Engineer: How does a binder cover a greasy patch while satisfying the charges around it? That is the problem on this anti-sigma factor antagonist from Bacillota, where hydrophobic helix faces lie among arginines and lysines. The binder is a 79-residue minibinder.

Target: MYVEMMLINERVIVKMEDRIKKRGNQLIVYVPKELDHHFAEQITPQVDKELDKGLIKQLVFDFSETGFMDSSGIGMIMGRKRILSYSKGTVAAIHVNDRVLKIMQLSGIYKHIEISQEPVWNYRVR

Starting binder: QSELAEAFREYSPETLRAMAAAAIELFAEVRDPRLKRVIAEMVRAIREADPGYFDYEELIRRRLGGSPDAERMLRLIRQ

Structure prediction before any mutation:
């Protein structure tokens, strides 16, 4: 039991590390199927660590896999926008579907971040 | 205080109240219980962010009446 709990935690940590990618001054977060409080709590320290270095100019949330987001997710994104605004950095949400867009519109978050609904195109793999 | 309420403090009380009114109307329109919960949590965060003594529970009653949606939203707000 105790060992199994530790192994589960290690798997979660590894999965969260696969969710962040740094490309120059851009930090990309790959959001899972649901952006909930569990993901927000796990990913936020890792994002903030990179933002604290002062080198990130754009934080990108990739919603390609995402079909739902709760209030914790909204708060996390808006909180990171506040942090980046001090250094004139920006936040973007890409590959946002209609359901997640509806949630973003309700919160007013669209006034503060870039939102793109460009779909993931599979026709390029022909 | 939640990060969402902190973010909402950047909005004027007039804007917060308009956002809450719109969210309350949408609460009755959506069918998905998970989305209803998100909407209620946003109104709760709006209330936390509003520095004034605005009665958001009365706003819910005015917009939703005595419907089951009104009772459900009030319960969620009071948590």
């Amino acid at each position: 039991m105790y060992v199994e709990m530790m192994l589960i935690n290690e798997r979660v940590i590894v999965k969260m590390e696969d969710r962040i990618k740094k490309r120059g001054n851009q930090l990309i977060v790959y959001v899972p199927k649901e952006l909930d409080h569990h993901f927000a709590e796990q990913i936020t320290p890792q994002v903030d660590k990179e933002l604290d270095k002062g080198l990130i100019k754009q934080l990108v949330f990739d919603f390609s896999e995402t079909g739902f987001m709760d209030s914790s997710g909204i708060g996390m994104i808006m909180g990171r926008k506040r942090i980046l605004s001090y250094s004139k950095g920006t936040v973007a949400a890409i590959h946002v579907n209609d359901r997640v867009l509806k949630i973003m519109q309700l919160s007013g978050i669209y006034k503060h971040i870039e939102i793109s609904q460009e779909p993931v195109w599979n026709y390029r793999v022909r | 205080q939640s990060e969402l309420a902190e973010a909402f403090r950047e909005y004027s009380p007039e804007t917060l109240r308009a956002m809450a009114a719109a969210a309350i109307e949408l609460f009755a329109e959506v069918r998905d219980p998970r989305l209803k919960r998100v909407i209620a949590e946003m109104v709760r965060a709006i209330r936390e962010a509003d520095p004034g003594y605005f009665d958001y529970e009365e706003l819910i009653r005015r917009r939703l009446g005595g419907s089951p949606d009104a009772e459900r939203m009030l319960r969620l707000i009071r948590q």

Analyst: Every structure and binding outcome here is computed rather than measured. Each round edits the parent, meaning the best binder so far.

Engineer: Binder Leu26, in helix 2, rests against target Leu106. Does p.Leu26Phe tend to improve or spoil binding?

Analyst: It tends to improve predicted binding, and this becomes the parent. Phe26 keeps that contact and reaches target Lys102, so the larger ring probably covers more surface.

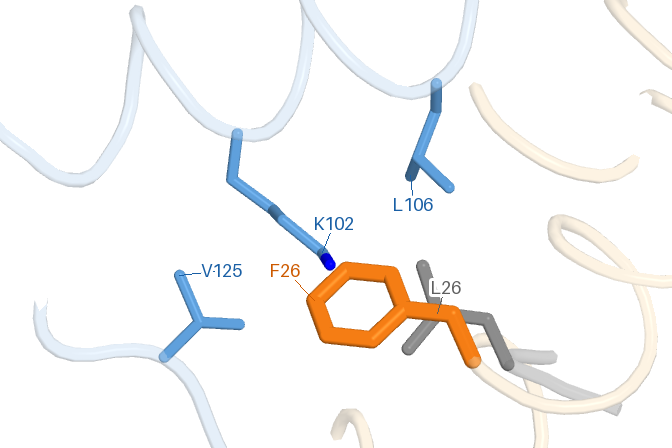
The p.Leu26Phe edit, with the old side chain gray, the new one orange, and target Lys102, Leu106 and Val125 blue. Only one of the repeated predictions is pictured each time, with dashes for its possible hydrogen bonds; a bond that most other predictions lack is treated as absent in the text.

Engineer: Binder Glu29, also in helix 2, has no lasting target contact. Does p.Glu29Phe impair binding?

Analyst: Yes, predicted binding is impaired, so the parent stays. Phe29 finds no steady partner either, and the contacts don't explain the loss.

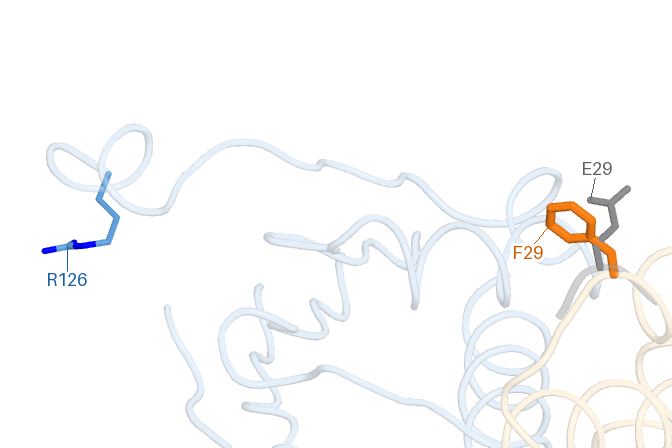
The p.Glu29Phe edit with target Arg126.

Engineer: How does binding shift, if at all, with p.Glu29Lys at that same position?

Analyst: It doesn't shift appreciably in the model, and Glu29 stays. Lys29 also lacks a steady contact, which may be why reversing the charge matters little.

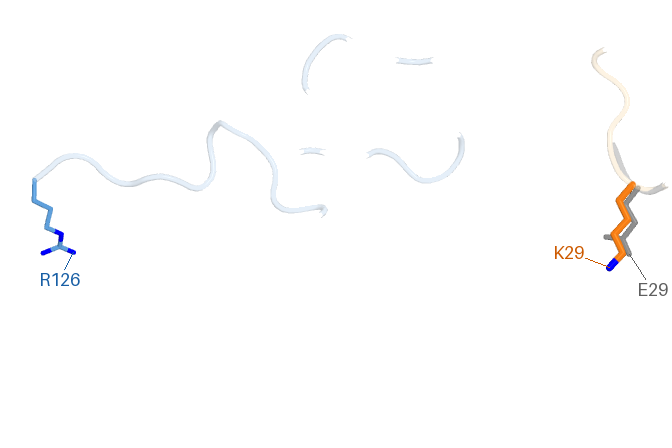
The p.Glu29Lys edit with target Arg126.

Engineer: Binder Arg34, in helix 3, forms a salt bridge with target Glu34 and lies against target Phe68. Up, down or flat for p.Arg34Phe?

Analyst: Sharply down in the prediction, so it is dropped. The model cannot place this binder confidently. A ring cannot replace the charge pair, which may help position the helix.

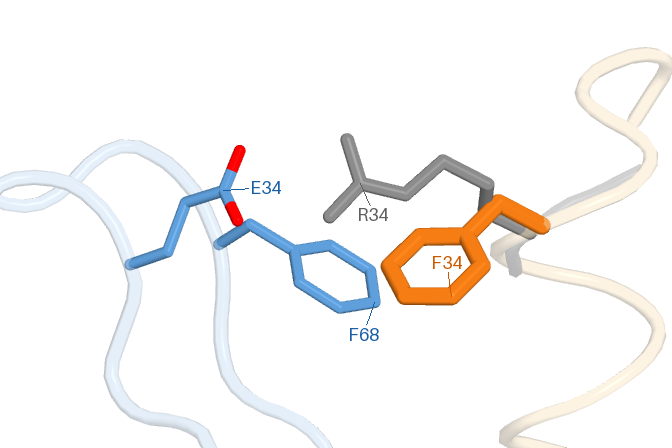
The p.Arg34Phe edit with target Glu34 and Phe68.

Engineer: Binder Ala7, in helix 1, touches target Met78, and binder Glu41, in helix 3, hydrogen-bonds to target Ser71. Do p.Ala7Phe and p.Glu41Ala together improve or spoil binding?

Analyst: They spoil predicted binding, and neither is kept. Phe7 adds target Ser107, Gly108 and His112, but Ala41 loses the hydrogen bond. Binder Met19 also leaves target Ser107, and binder Arg34 nears the like-charged target Arg99. The lost bond may outweigh the added surface, though either edit could be responsible.

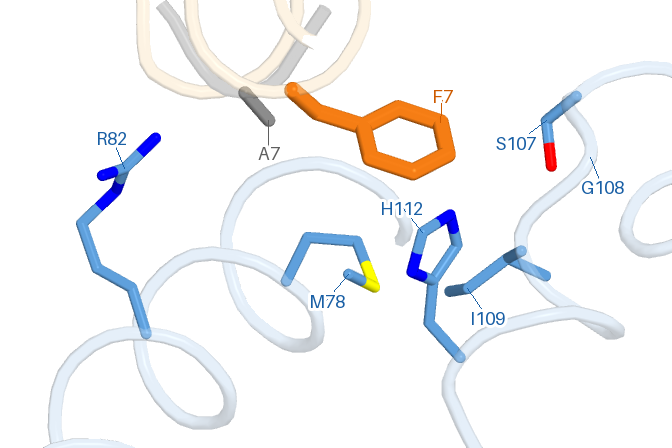
The p.Ala7Phe edit with target residues including Met78, Ser107, Gly108 and His112.

Engineer: Binder Phe26 meets target Lys102 and Leu106, while binder Val38, in helix 3, meets target Phe68 and Asp70. Does p.Phe26Tyr with p.Val38Ile impair binding?

Analyst: Yes, modelled binding is severely impaired, and the parent stands. Both new residues keep the same partners, so the contacts offer no explanation. The added hydroxyl or extra carbon might fit poorly.

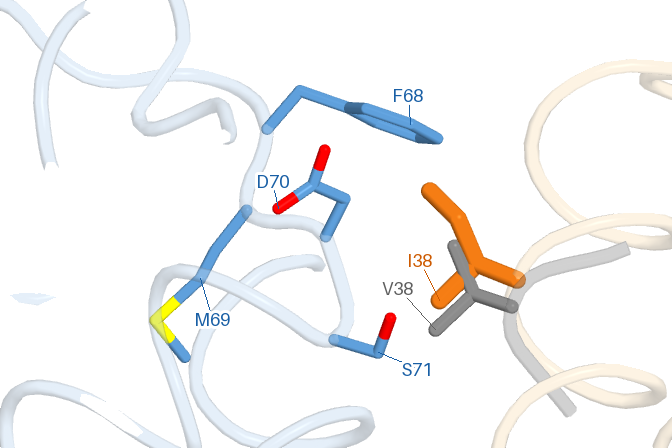
The p.Val38Ile edit with target Phe68, Met69, Asp70 and Ser71.

Engineer: Take that same Phe26, plus binder Leu35, which sits in helix 3 against target Ile103. How does binding shift with p.Phe26Glu and p.Leu35Ile?

Analyst: It shifts upward in the prediction, and both enter the parent. Glu26 keeps the ring's partners and adds a salt bridge to target Lys102, while Ile35 still meets target Ile103. Binder Tyr11 loses its hydrogen bond to the target Gly108 backbone, binder Met19 eases off target Ser107, and binder Arg34 approaches target Arg99. The new bridge plausibly outweighs these costs, but neither edit is isolated.

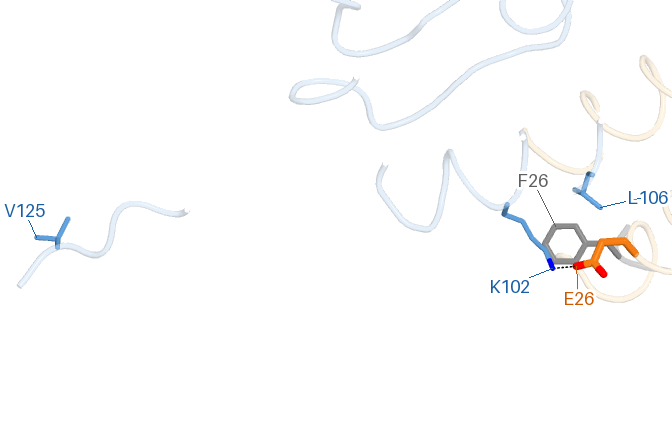
The p.Phe26Glu edit with target Lys102, Leu106 and Val125.

Engineer: Binder Glu3, in helix 1, covers target Gly75 and pairs with target Arg80. Up, down or flat for p.Glu3Pro?

Analyst: Down, as computed, so Glu3 stays. Pro3 only grazes Gly75, and the missing salt bridge is the likely cost.

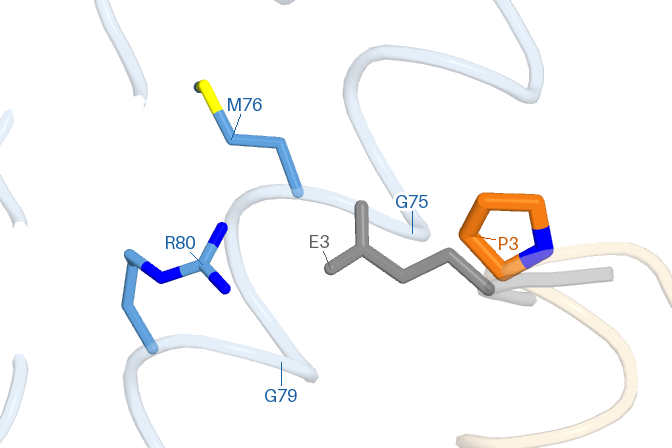
The p.Glu3Pro edit with target Gly75, Met76, Gly79 and Arg80.

Engineer: Binder Tyr11, in a loop, leans on target His112 and hydrogen-bonds to it. Does p.Tyr11Trp tend to improve or spoil binding?

Analyst: It tends to improve modelled binding and is carried forward. Trp11 gives up the hydrogen bond but spans target Met78, Gly108 and His112. Broad aromatic coverage seems to be worth more here.

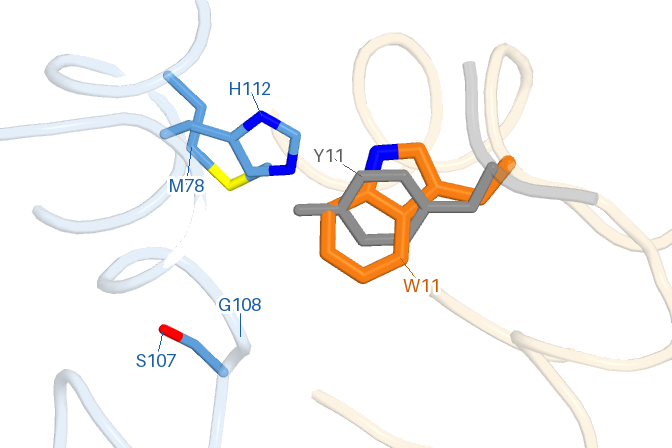
The p.Tyr11Trp edit with target Met78, Ser107, Gly108 and His112.

Engineer: Binder Glu3 still pairs with target Arg80, and binder Glu41 bonds to target Ser71. Does p.Glu3Pro with p.Glu41Lys impair binding?

Analyst: Yes, greatly, in the prediction, and both are discarded. The bridge and bond vanish, although binder Leu4 gains contact with Ser71. The fall exceeds that for proline alone, suggesting Lys41 adds harm, though the parent has changed since then.

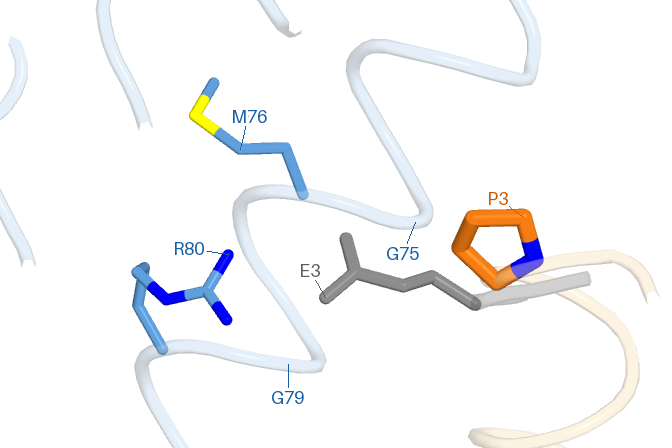
The p.Glu3Pro edit with target Gly75, Met76, Gly79 and Arg80.

Engineer: Binder Glu3 and Glu26 pair with target Arg80 and Lys102, respectively. How does binding shift with p.Glu3Tyr and p.Glu26Ile?

Analyst: Predicted binding shifts far downward, so the parent holds. No reliable arrangement of the complex emerges. Removing acids that face basic residues is a likely cause, but the edits' shares can't be separated.

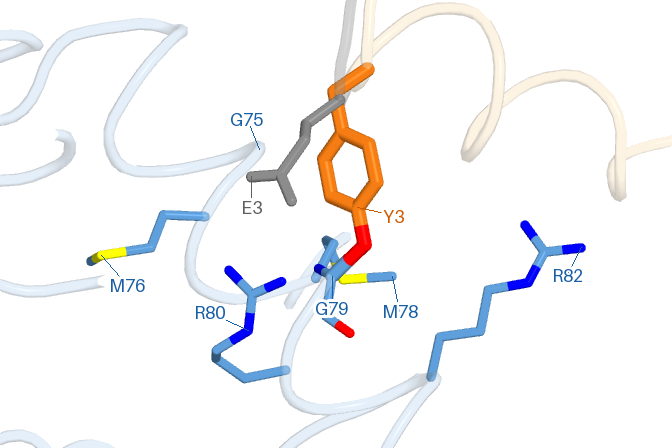
The p.Glu3Tyr edit with target residues including Gly75, Arg80 and Arg82.

Engineer: Binder Glu6, in helix 1, forms a salt bridge with target Arg82. Binder Met19, in helix 2, skims target Leu106, Ser107 and Gly108. Up, down or flat for p.Glu6Arg with p.Met19Ile?

Analyst: Up, by prediction, making this the parent. Arg6 loses the bridge and only brushes Arg82, while Ile19 lightly meets Leu106 and Ser107. These contacts don't account for the gain, and neither edit can claim it alone.

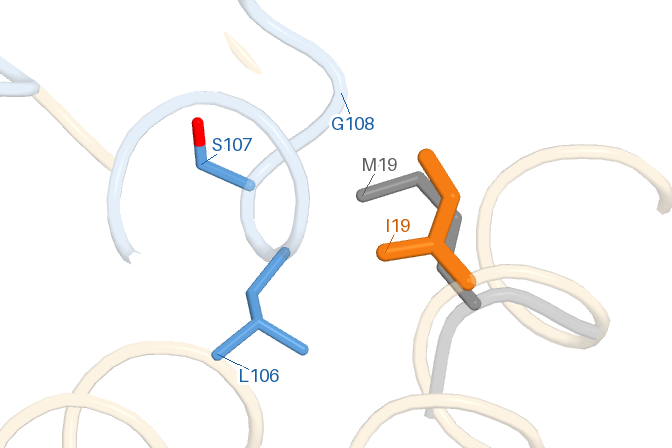
The p.Met19Ile edit with target Leu106, Ser107 and Gly108.

Engineer: Binder Asp32, in a loop, pairs with target Arg99. Does p.Asp32Ala improve or spoil binding?

Analyst: It is expected to spoil it, so Asp32 remains. Ala32 hardly reaches Arg99, and binder Glu41 loses its packing against target Ser71. The acid probably matters for offsetting Arg99's charge, especially with binder Arg34 nearby.

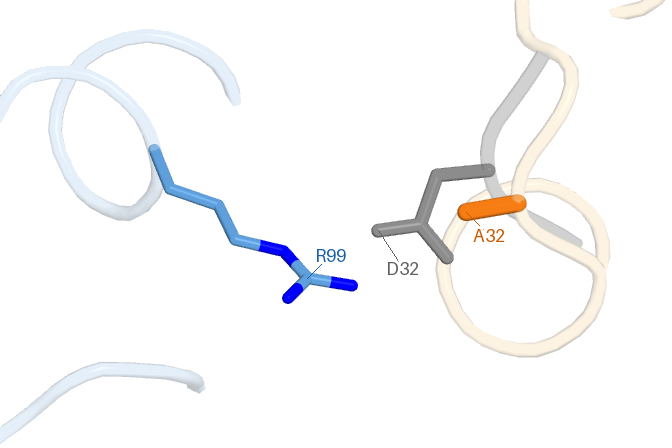
The p.Asp32Ala edit with target Arg99.

Engineer: Binder Ile19 only brushes target Leu106 and Ser107. Does p.Ile19Asp impair binding?

Analyst: Yes, computed binding is impaired, and Ile19 stays. Asp19 gains a salt bridge to target Lys111, but binder Met42 loses contact with target Ile74. Stripping water from a charge beside the hydrophobic patch may cost more than the bridge returns.

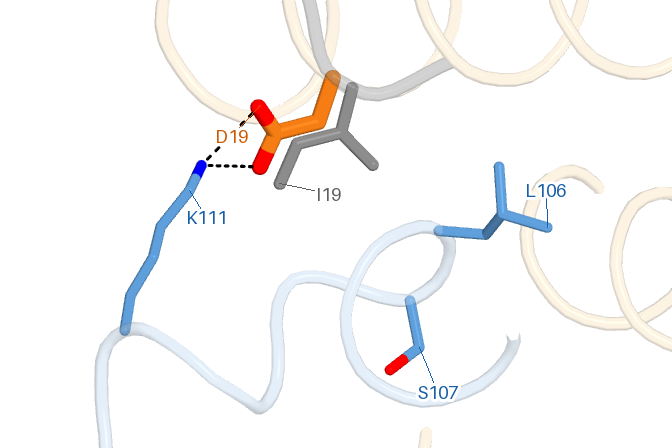
The p.Ile19Asp edit with target Leu106, Ser107 and Lys111.

Engineer: Binder Met42, in helix 3, nestles against target Ile74, Leu106 and Ser107. How does binding shift with p.Met42Ile?

Analyst: It shifts upward in the model, and the edit joins the parent. Ile42 has the same partners. A less flexible, branched side chain may fill that space while losing less freedom.

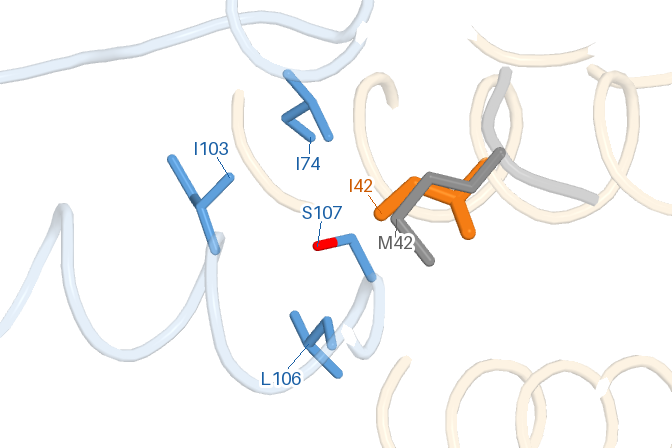
The p.Met42Ile edit with target Ile74, Ile103, Leu106 and Ser107.

Engineer: Binder Ala18, in helix 2, makes no persistent target contact. Up, down or flat for p.Ala18Glu?

Analyst: Flat in the prediction, so the parent is unchanged. Glu18 doesn't engage the target either, presumably because it lies outside the interface.

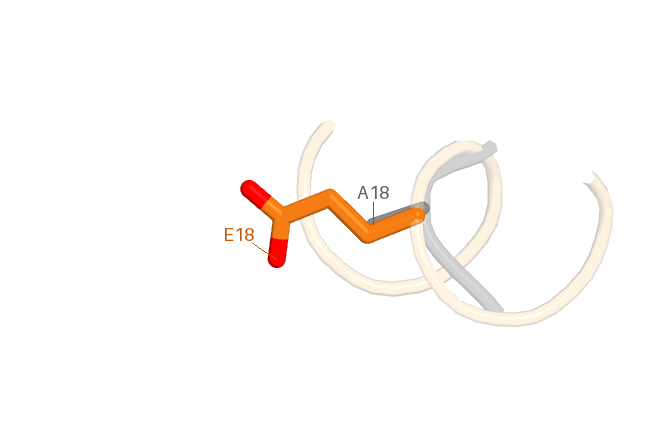
The p.Ala18Glu edit, with no target residue near enough to draw.

Engineer: Binder Phe8, in helix 1, now just grazes target Ser107. Does p.Phe8Tyr impair binding?

Analyst: No, predicted binding is left about the same, and Phe8 stays. Tyr8 hydrogen-bonds to the Ser107 backbone, perhaps merely replacing bonds to water.

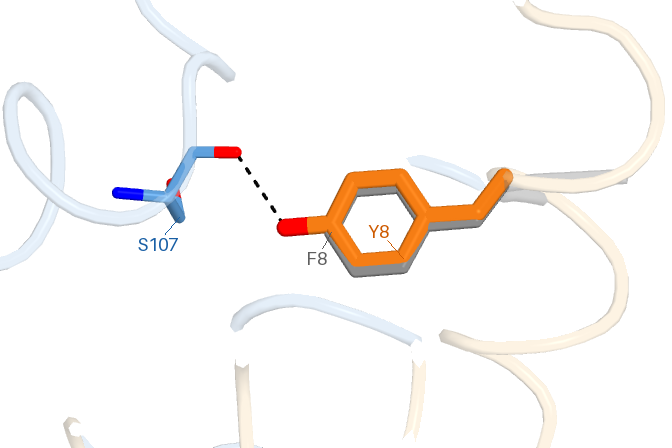
The p.Phe8Tyr edit with target Ser107.

Engineer: Binder Arg31, in a loop, has no regular partner on the target. How does binding shift with p.Arg31Pro?

Analyst: It doesn't shift noticeably in the model, and the edit isn't kept. Pro31 has no partner either, and the loop apparently tolerates its rigidity.

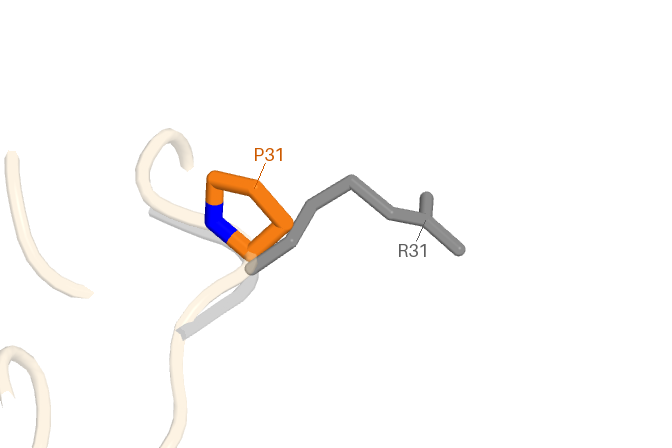
The p.Arg31Pro edit, with no target residue near enough to draw.

Engineer: Binder Ala23, in helix 2, scarcely reaches target Leu106. Does p.Ala23Leu affect binding up, down or not at all?

Analyst: Predicted binding goes down, so Ala23 stays. Leu23 settles against Leu106, but binder Ile35 loses the contact it has by now with target Arg99. Extra bulk may disturb the neighbouring fit.

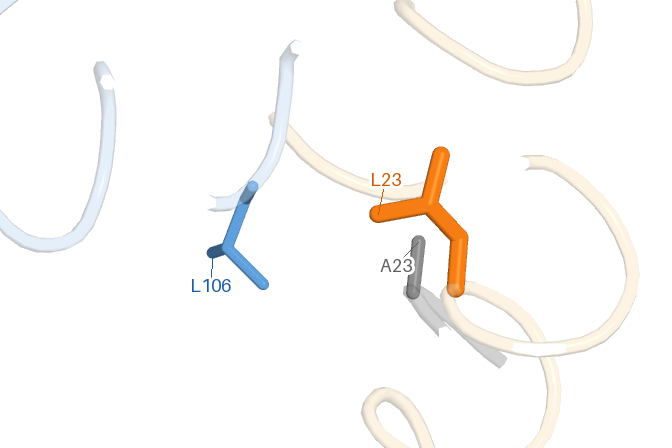
The p.Ala23Leu edit with target Leu106.

Engineer: Which design is best overall?

Analyst: The one carrying p.Glu6Arg, p.Tyr11Trp, p.Met19Ile, p.Leu26Glu, p.Leu35Ile and p.Met42Ile. Its predicted binding is far better than the starting binder's, and its interface is modelled confidently.

Final binder: QSELARAFREWSPETLRAIAAAAIEEFAEVRDPRIKRVIAEIVRAIREADPGYFDYEELIRRRLGGSPDAERMLRLIRQ

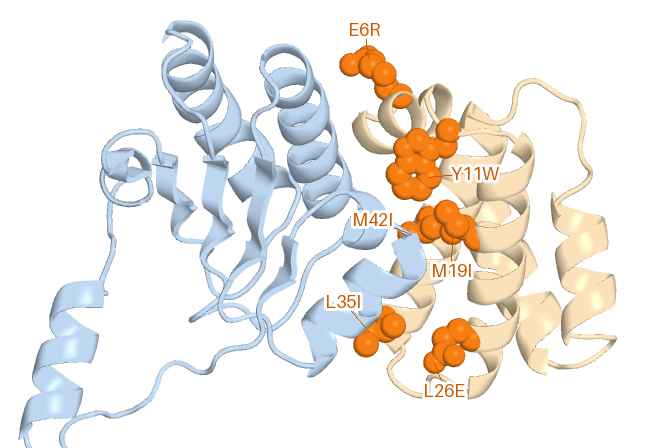
The final complex, with the target pale blue, the binder pale orange and side chains that differ from the start as orange spheres.

Engineer: So what does this target want from a binder?

Analyst: The predictions favor a hydrophobic centre. Binder Leu4 covers target Ile74 and Gly75, binder Ala7 meets target Met78, and a broad aromatic at binder position 11 spans target Met78 and His112. Helix 3 supplies branched side chains: Ile35 by target Arg99, Val38 on target Phe68, and Ile39 and Ile42 on target Leu106.

Around that centre they favor matched polar groups. Binder Glu3, Glu26 and Asp32 face target Arg80, Lys102 and Arg99, respectively. Binder Arg34 pairs with target Glu34, and binder Glu41 bonds to target Ser71. Binder Glu10 also pairs with target Arg82, though no edit tests it.

They disfavor removing the binder's charge pairs at positions 3, 32 and 34, or placing aspartate at 19, leucine at 23 or phenylalanine at 29. Replacing Glu41, enlarging Ala7 or Val38, and putting tyrosine or isoleucine at 26 are suspect, but only from paired edits. An added contact alone is no assurance of better predicted binding.